Researcher: The target is bacterial peptide methionine sulfoxide reductase MsrA.

Target sequence: MLKNSLLFFILFSSFSLYAKEQKAIFAGGCFWCLEPPFEKLEGVISVESGYIGGTVKNPTYEVVSSGTSGHIESVEIVYDDSKIKYDDLLKVFWKNIDPFDSKGQFCDKGEQYLSGIFYLDEEQMKAAESSLKGNKEKFKGKTIATFIKKADIFYKAEDYHQDYYKKNPVRYKFYRYNCGRDQRLESVWGK

Starting minibinder: GHPETARQADELRRRLAEATTLAALKEIAARIADIARAAVERDGAGPGSPKGRFFSMAEALKKFVQMIEDPTQAEFDEFKEEIDDHLLQLRQL

Computed backbone of the complex, before any changes:
Amino acid sequence: MLKNSLLFFILFSSFSLYAKEQKAIFAGGCFWCLEPPFEKLEGVISVESGYIGGTVKNPTYEVVSSGTSGHIESVEIVYDDSKIKYDDLLKVFWKNIDPFDSKGQFCDKGEQYLSGIFYLDEEQMKAAESSLKGNKEKFKGKTIATFIKKADIFYKAEDYHQDYYKKNPVRYKFYRYNCGRDQRLESVWGK
Amino acid sequence: GHPETARQADELRRRLAEATTLAALKEIAARIADIARAAVERDGAGPGSPKGRFFSMAEALKKFVQMIEDPTQAEFDEFKEEIDDHLLQLRQL
């Protein structure tokens, strides 16, 4: 009786801890602009800016910015799956990218600025593919350029890139304004 | 860069250091755009050239600063830093 109760309590605690935290990885152009929409969501624990998809290990911003590393600017989201679901993150992702741009995102051109979904498991792959199918139906007659790819190693970007919009609100706002991101998003998705 | 452009940029940097109002920042941003336009015209620079790209950015800065209302002191100071970075670039045209 006491032995079984202790084992049950330990298993219950361990399962609860692991079941709550999940990860998601999205690419949507300059990661300064992709952090805020996710960080503002209830149930999102953290958002980190970084690099993924290339072969260079431990890449720097300078190497990635050259456009030759194969790495793509991305965000890694840690979320509580009891408060927010991967499908909810996908909805926010799509509304924050230009799905028709095959050359980059907004003012930023190059492979490092492409939009895409990096899935971590089969459930995420199926959800991502379903969301893409939905957008293909919504935008019949247009080609969706956003990719879906299996995640590999995510490399956290330099500290100065993290939470850029909080640390440098004026520079962030000017960059976002000059890039025309919000005007284009409104044109694609509506107000 | 061009000696006259550099002198104008240096004068605006002195005014920026002393600026305490949003109106002063708006005036300085407008002057950057005017000086950049003159440099493009002086040299016949195309829109894709370094001078042409800077002029486009200076026009965007001018419009952006015109939209600002009631900045906090921290935001005001950051505006001054952003404008000063543009003045350093202007100086080299």

Modeller: Nothing here is measured; all structures and effects on binding are computed predictions.

Researcher: Is the binder variant M67G+H86M worth pursuing for binding?

Modeller: No, it is predicted to bind worse, so the starting design remains our template, the best design so far. In the template, binder M67 rests against target Y177 and binder H86 against target F174. The variant cannot be placed reliably, so its contacts are unknown. Glycine leaves no side chain to cover Y177 and tends to destabilize helices, but either substitution could be responsible.

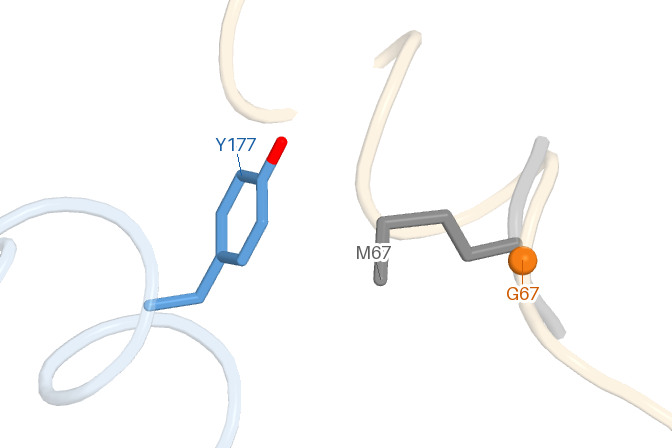
Binder M67G beside target Y177, with the old side chain in gray, the new residue in orange and the target in blue. Dashes in these pictures mark polar contacts in a single prediction; the description keeps to bonds found in a majority of the models.

Researcher: Is F64D+E78L worse at binding than the template?

Modeller: Yes, far worse in the prediction. Binder F64 normally lies against target K173, F174 and Y177, while binder E78 touches target N168 and V170 and hydrogen-bonds to the backbone of R171. No dependable bound arrangement emerges for the variant. Aspartate brings charge to a largely nonpolar patch and leucine cannot make that hydrogen bond, so both plausibly contribute.

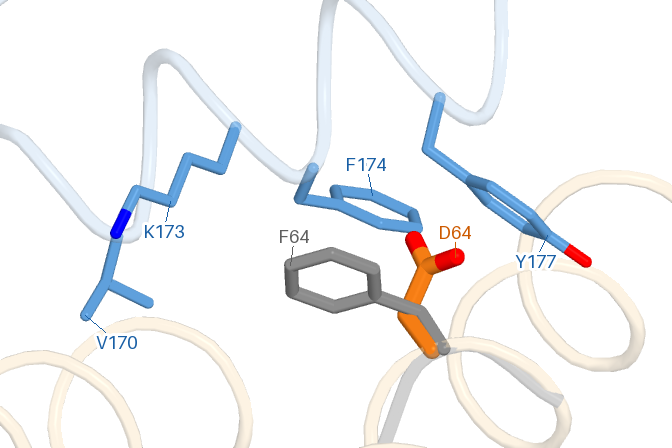
Binder F64D, laid onto the template's pose, with target V170, K173, F174 and Y177.

Researcher: After E81V, does binding go down?

Modeller: No, predicted binding stays about level, and the template is unchanged. Binder E81 only grazes target R171, and valine makes no lasting contact. The hydrogen bond from binder E78 to that arginine's backbone also disappears, apparently at little cost.

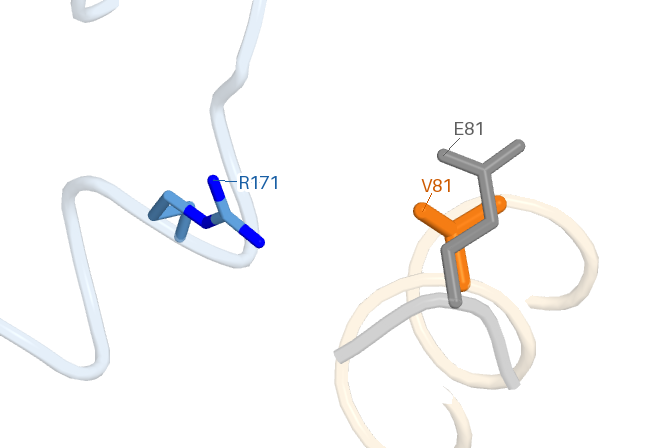
Binder E81V with target R171.

Researcher: Does A60L make this a better or a worse binder?

Modeller: A far worse one, by prediction. Binder A60, on helix 3, sits against target N178, and with leucine there the binder's placement becomes uncertain. The likely reason is that the surfaces approach too closely for a bulky side chain.

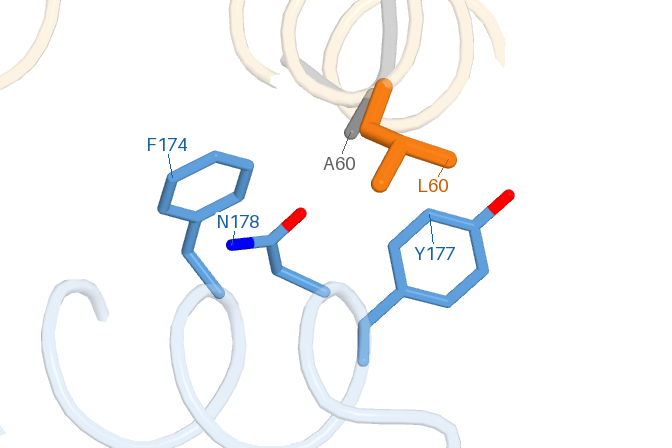
Binder A60L with target F174, Y177 and N178.

Researcher: Is E75Q worth pursuing?

Modeller: Not for binding, which is predicted to be essentially unchanged. Glutamate and glutamine at binder position 75 both lean on target V170. They are similar in size, which suggests this contact does not need the negative charge. The template keeps E75.

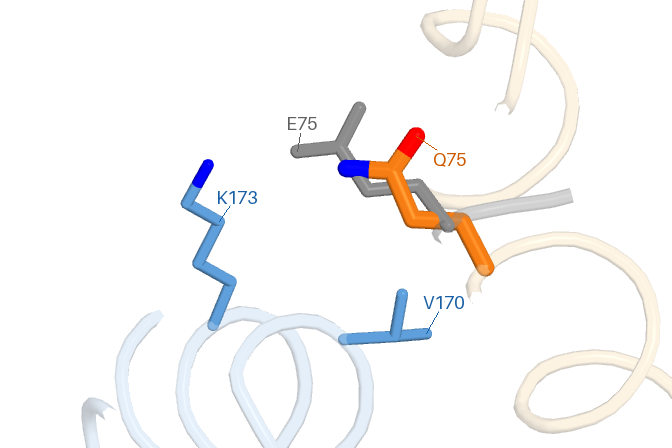
Binder E75Q with target V170 and K173.

Researcher: Does M57V+A60S bind worse than the template?

Modeller: No, it is predicted to bind better, and it becomes the template. Binder M57 only brushes target F174, whereas V57 settles against the ring. Binder S60 keeps alanine's contact with target N178, adds a hydrogen bond to it and also reaches F174. Serine seems small enough for this tight spot while offering a hydroxyl to the asparagine's amide, though this round cannot divide the credit between the substitutions.

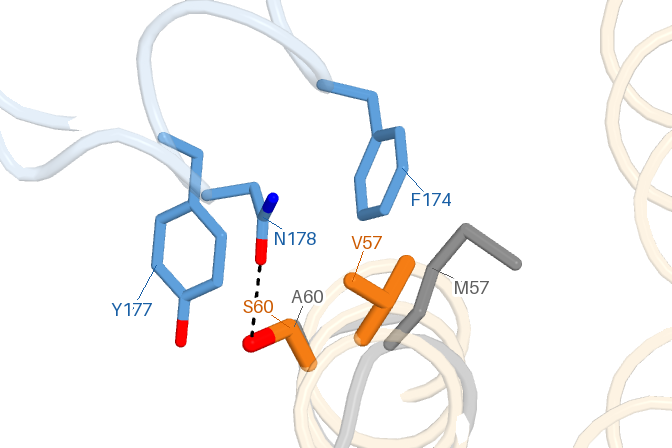
Binder M57V+A60S with target F174, Y177 and N178.

Researcher: With L61V+E78I added to that template, does binding drop?

Modeller: Yes, predicted binding drops sharply. In the template, binder L61 meets target F174, and binder E78 lies along target N168, V170 and R171, hydrogen-bonding to the backbone of the latter two. The variant's contacts cannot be read with confidence. Valine may be too short to reach the ring, isoleucine's side chain cannot accept hydrogen bonds, and both are beta-branched, which can suit a helix less well. Their separate effects are unresolved.

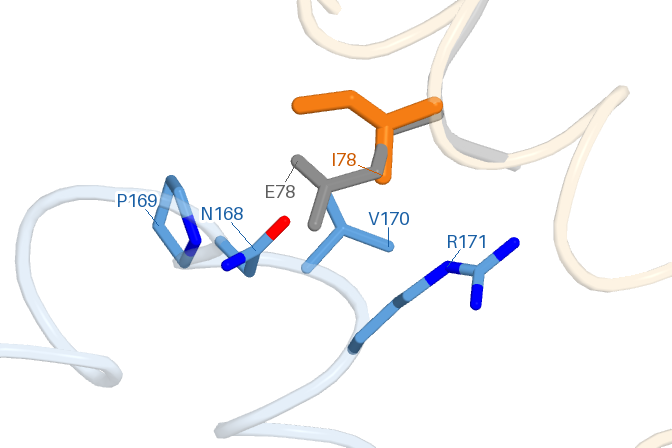
Binder E78I, laid onto the template's pose, with target N168, P169, V170 and R171.

Researcher: Is F64S worth taking further?

Modeller: No, it is expected to bind far worse. Binder F64 spans target K173, F174 and Y177, and with serine no convincing complex is predicted. Here position 64 changes alone, so losing phenylalanine is enough to do the damage. A small polar group presumably cannot cover two aromatic rings and the hydrocarbon part of a lysine.

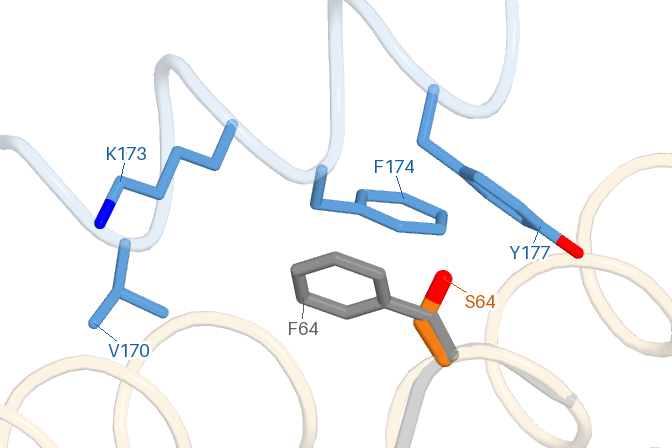
Binder F64S, laid onto the template's pose, with target V170, K173, F174 and Y177.

Researcher: Is E81N worse at binding than the template?

Modeller: No, their predicted binding is comparable, and the template stands. Binder E81 now has a salt bridge and a backbone hydrogen bond with target R171, while asparagine holds no stable contact. Binder E75 also loses target V170, and binder E78 loses its packing and hydrogen bond with R171. The contacts do not explain why these losses cost so little.

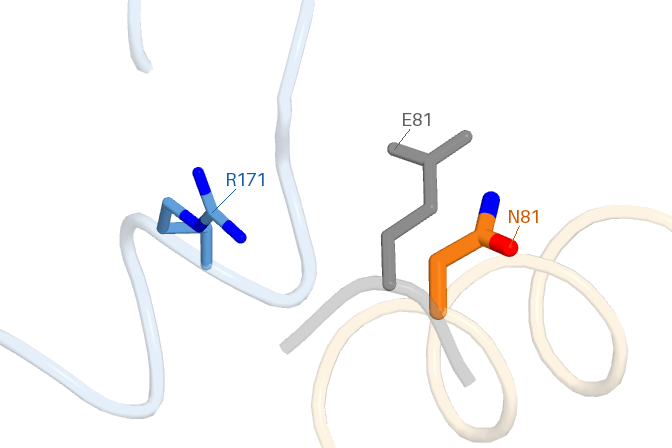
Binder E81N with target R171.

Researcher: Does binding fall after F64W?

Modeller: Yes, it falls a long way in the prediction. Tryptophan is aromatic too, yet the binder's fit against target K173, F174 and Y177 gives way to an uncertain placement. With serine also faring badly, the inference is that this site selects for phenylalanine's size and shape, and the larger double ring does not fit.

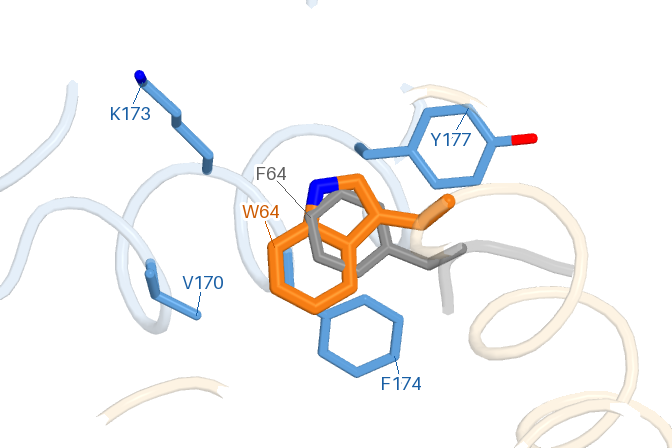
Binder F64W with target V170, K173, F174 and Y177.

Researcher: Does K26Q give a better or a worse binder?

Modeller: Neither; modelled binding stays comparable, so the template keeps K26. This binder position is on helix 2, and neither lysine nor glutamine engages the target from there. The salt bridge between binder E81 and target R171 drops out, again suggesting that it is dispensable.

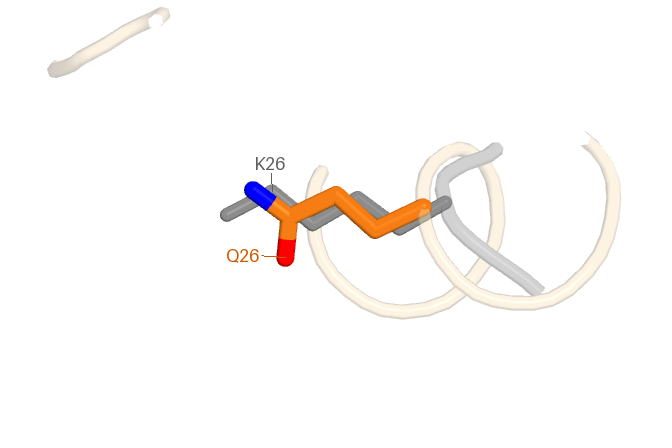
Binder K26Q, with no target residue near enough to be drawn.

Researcher: Is F79L worth pursuing for binding?

Modeller: Yes, it is predicted to bind better, and it joins M57V+A60S in the template. Both phenylalanine and leucine at binder position 79, on helix 4, touch target V170. With leucine, binder F64 also reaches V170, while binder S60 loses its contact with target F174. The smaller hydrophobic side chain may let V170 nestle more closely between the binder's helices.

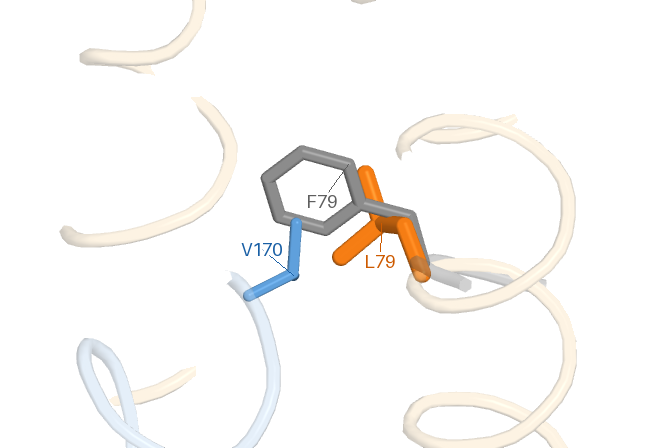
Binder F79L with target V170.

Researcher: Is K63V+D85Y worse than this template?

Modeller: Yes, its predicted binding is worse, and neither substitution is kept. Binder K63 hardly reaches target Y177, and valine makes fuller contact. However, binder D85 has a salt bridge to target R171, whereas tyrosine finds no steady partner, and binder E78 stops packing against that arginine too. Losing the charge pair may outweigh the added packing, but neither substitution is seen alone.

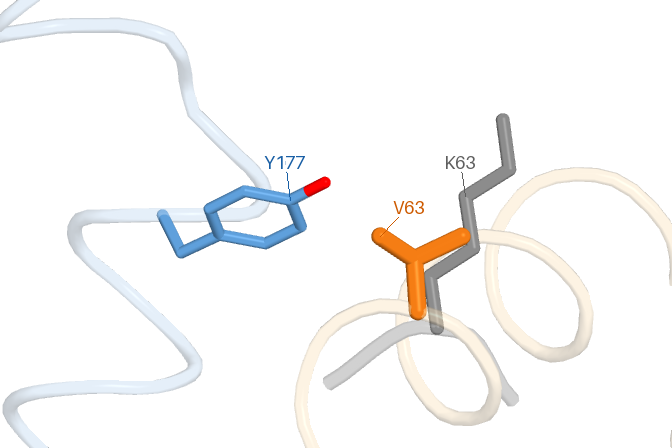
Binder K63V with target Y177.

Researcher: After V57H+E81W, does binding go down?

Modeller: Yes, computed binding goes down steeply, so the template stays. Binder V57 only skims target F174 and N178 in this template; histidine lies against F174 and hydrogen-bonds to N178, and binder K63 gains contact with target Y177. Meanwhile, binder W81 gives up the salt bridge to target R171 with nothing in its place, binder E78 and E82 lose their packing on R171, and binder F64 loses target V170.

Since valine and asparagine are tolerated at position 81 in earlier templates, the missing salt bridge alone is an unlikely cause. The bulk of either new residue may shift the binder away from more useful contacts.

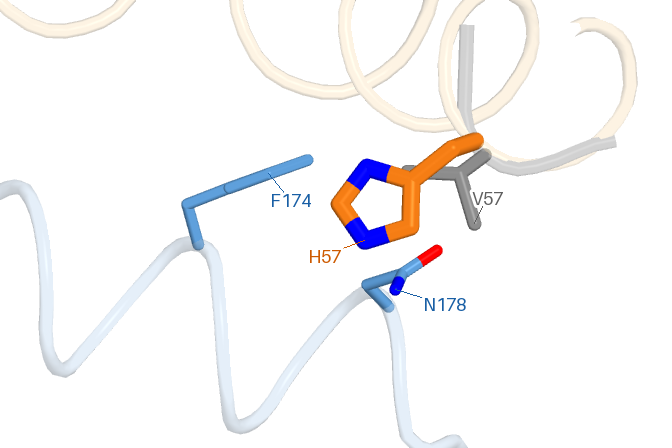
Binder V57H with target F174 and N178.

Researcher: Does E82V turn the template into a better or a worse binder?

Modeller: A better one, according to the prediction, and the substitution is carried forward. Binder E82 touches target R171 and F174 and forms a salt bridge with the arginine. Valine retains only the packing against R171, while binder K63 gains contact with target Y177. The contacts do not fully explain the gain. Perhaps a compact nonpolar group is cheaper to bury than a carboxylate, especially with binder E81 and D85 still pairing with the arginine.

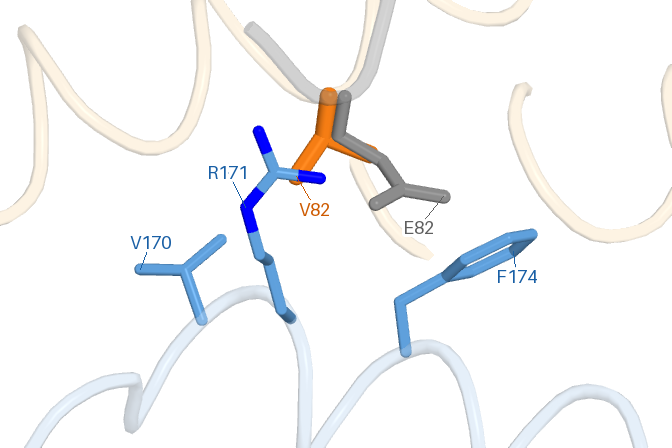
Binder E82V with target V170, R171 and F174.

Researcher: Which design ranks best overall?

Modeller: The one carrying M57V+A60S+F79L+E82V. It is predicted to bind far better than the starting design, and its interface is modelled with confidence.

Its sequence: GHPETARQADELRRRLAEATTLAALKEIAARIADIARAAVERDGAGPGSPKGRFFSVAESLKKFVQMIEDPTQAEFDELKEVIDDHLLQLRQL

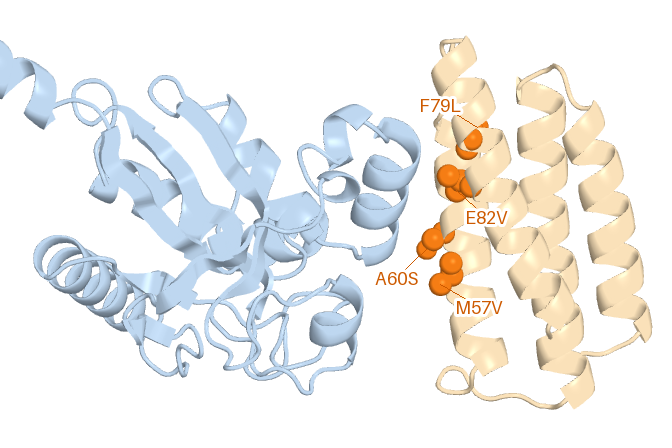
The whole final complex, with the target in pale blue, the binder in pale orange and the side chains of M57V+A60S+F79L+E82V as orange spheres.

Researcher: What does this target want from a binder?

Modeller: The predictions favor closely fitted packing from binder helices 3 and 4 along the target helix bearing V170, K173, F174 and Y177. Binder F64 is central and touches all of these; serine and tryptophan are both very poor replacements. Around it, binder L61 and H86 meet target F174, and binder K63 and M67 meet target Y177, although those positions change only in paired substitutions. Against target V170, leucine is preferred to phenylalanine at binder position 79.

Opposite target N178, they favor a small residue at binder position 60, with hydrogen-bonding serine alongside V57 the best combination seen. Near target R171, they favor keeping binder E78 for its hydrogen bonds to the target backbone and D85 for its salt bridge, both inferred from paired substitutions, with valine at position 82. Binder positions 26 and 75 accept glutamine, and 81 accepts valine or asparagine.

The changes to avoid are bulk at binder position 60, replacing F64 and, less certainly, hydrophobic residues at 78, glycine at 67, or rings at 57 and 81 together. An extra hydrogen bond or salt bridge does not guarantee better predicted binding, and preserving the fit around binder F64 appears to matter more.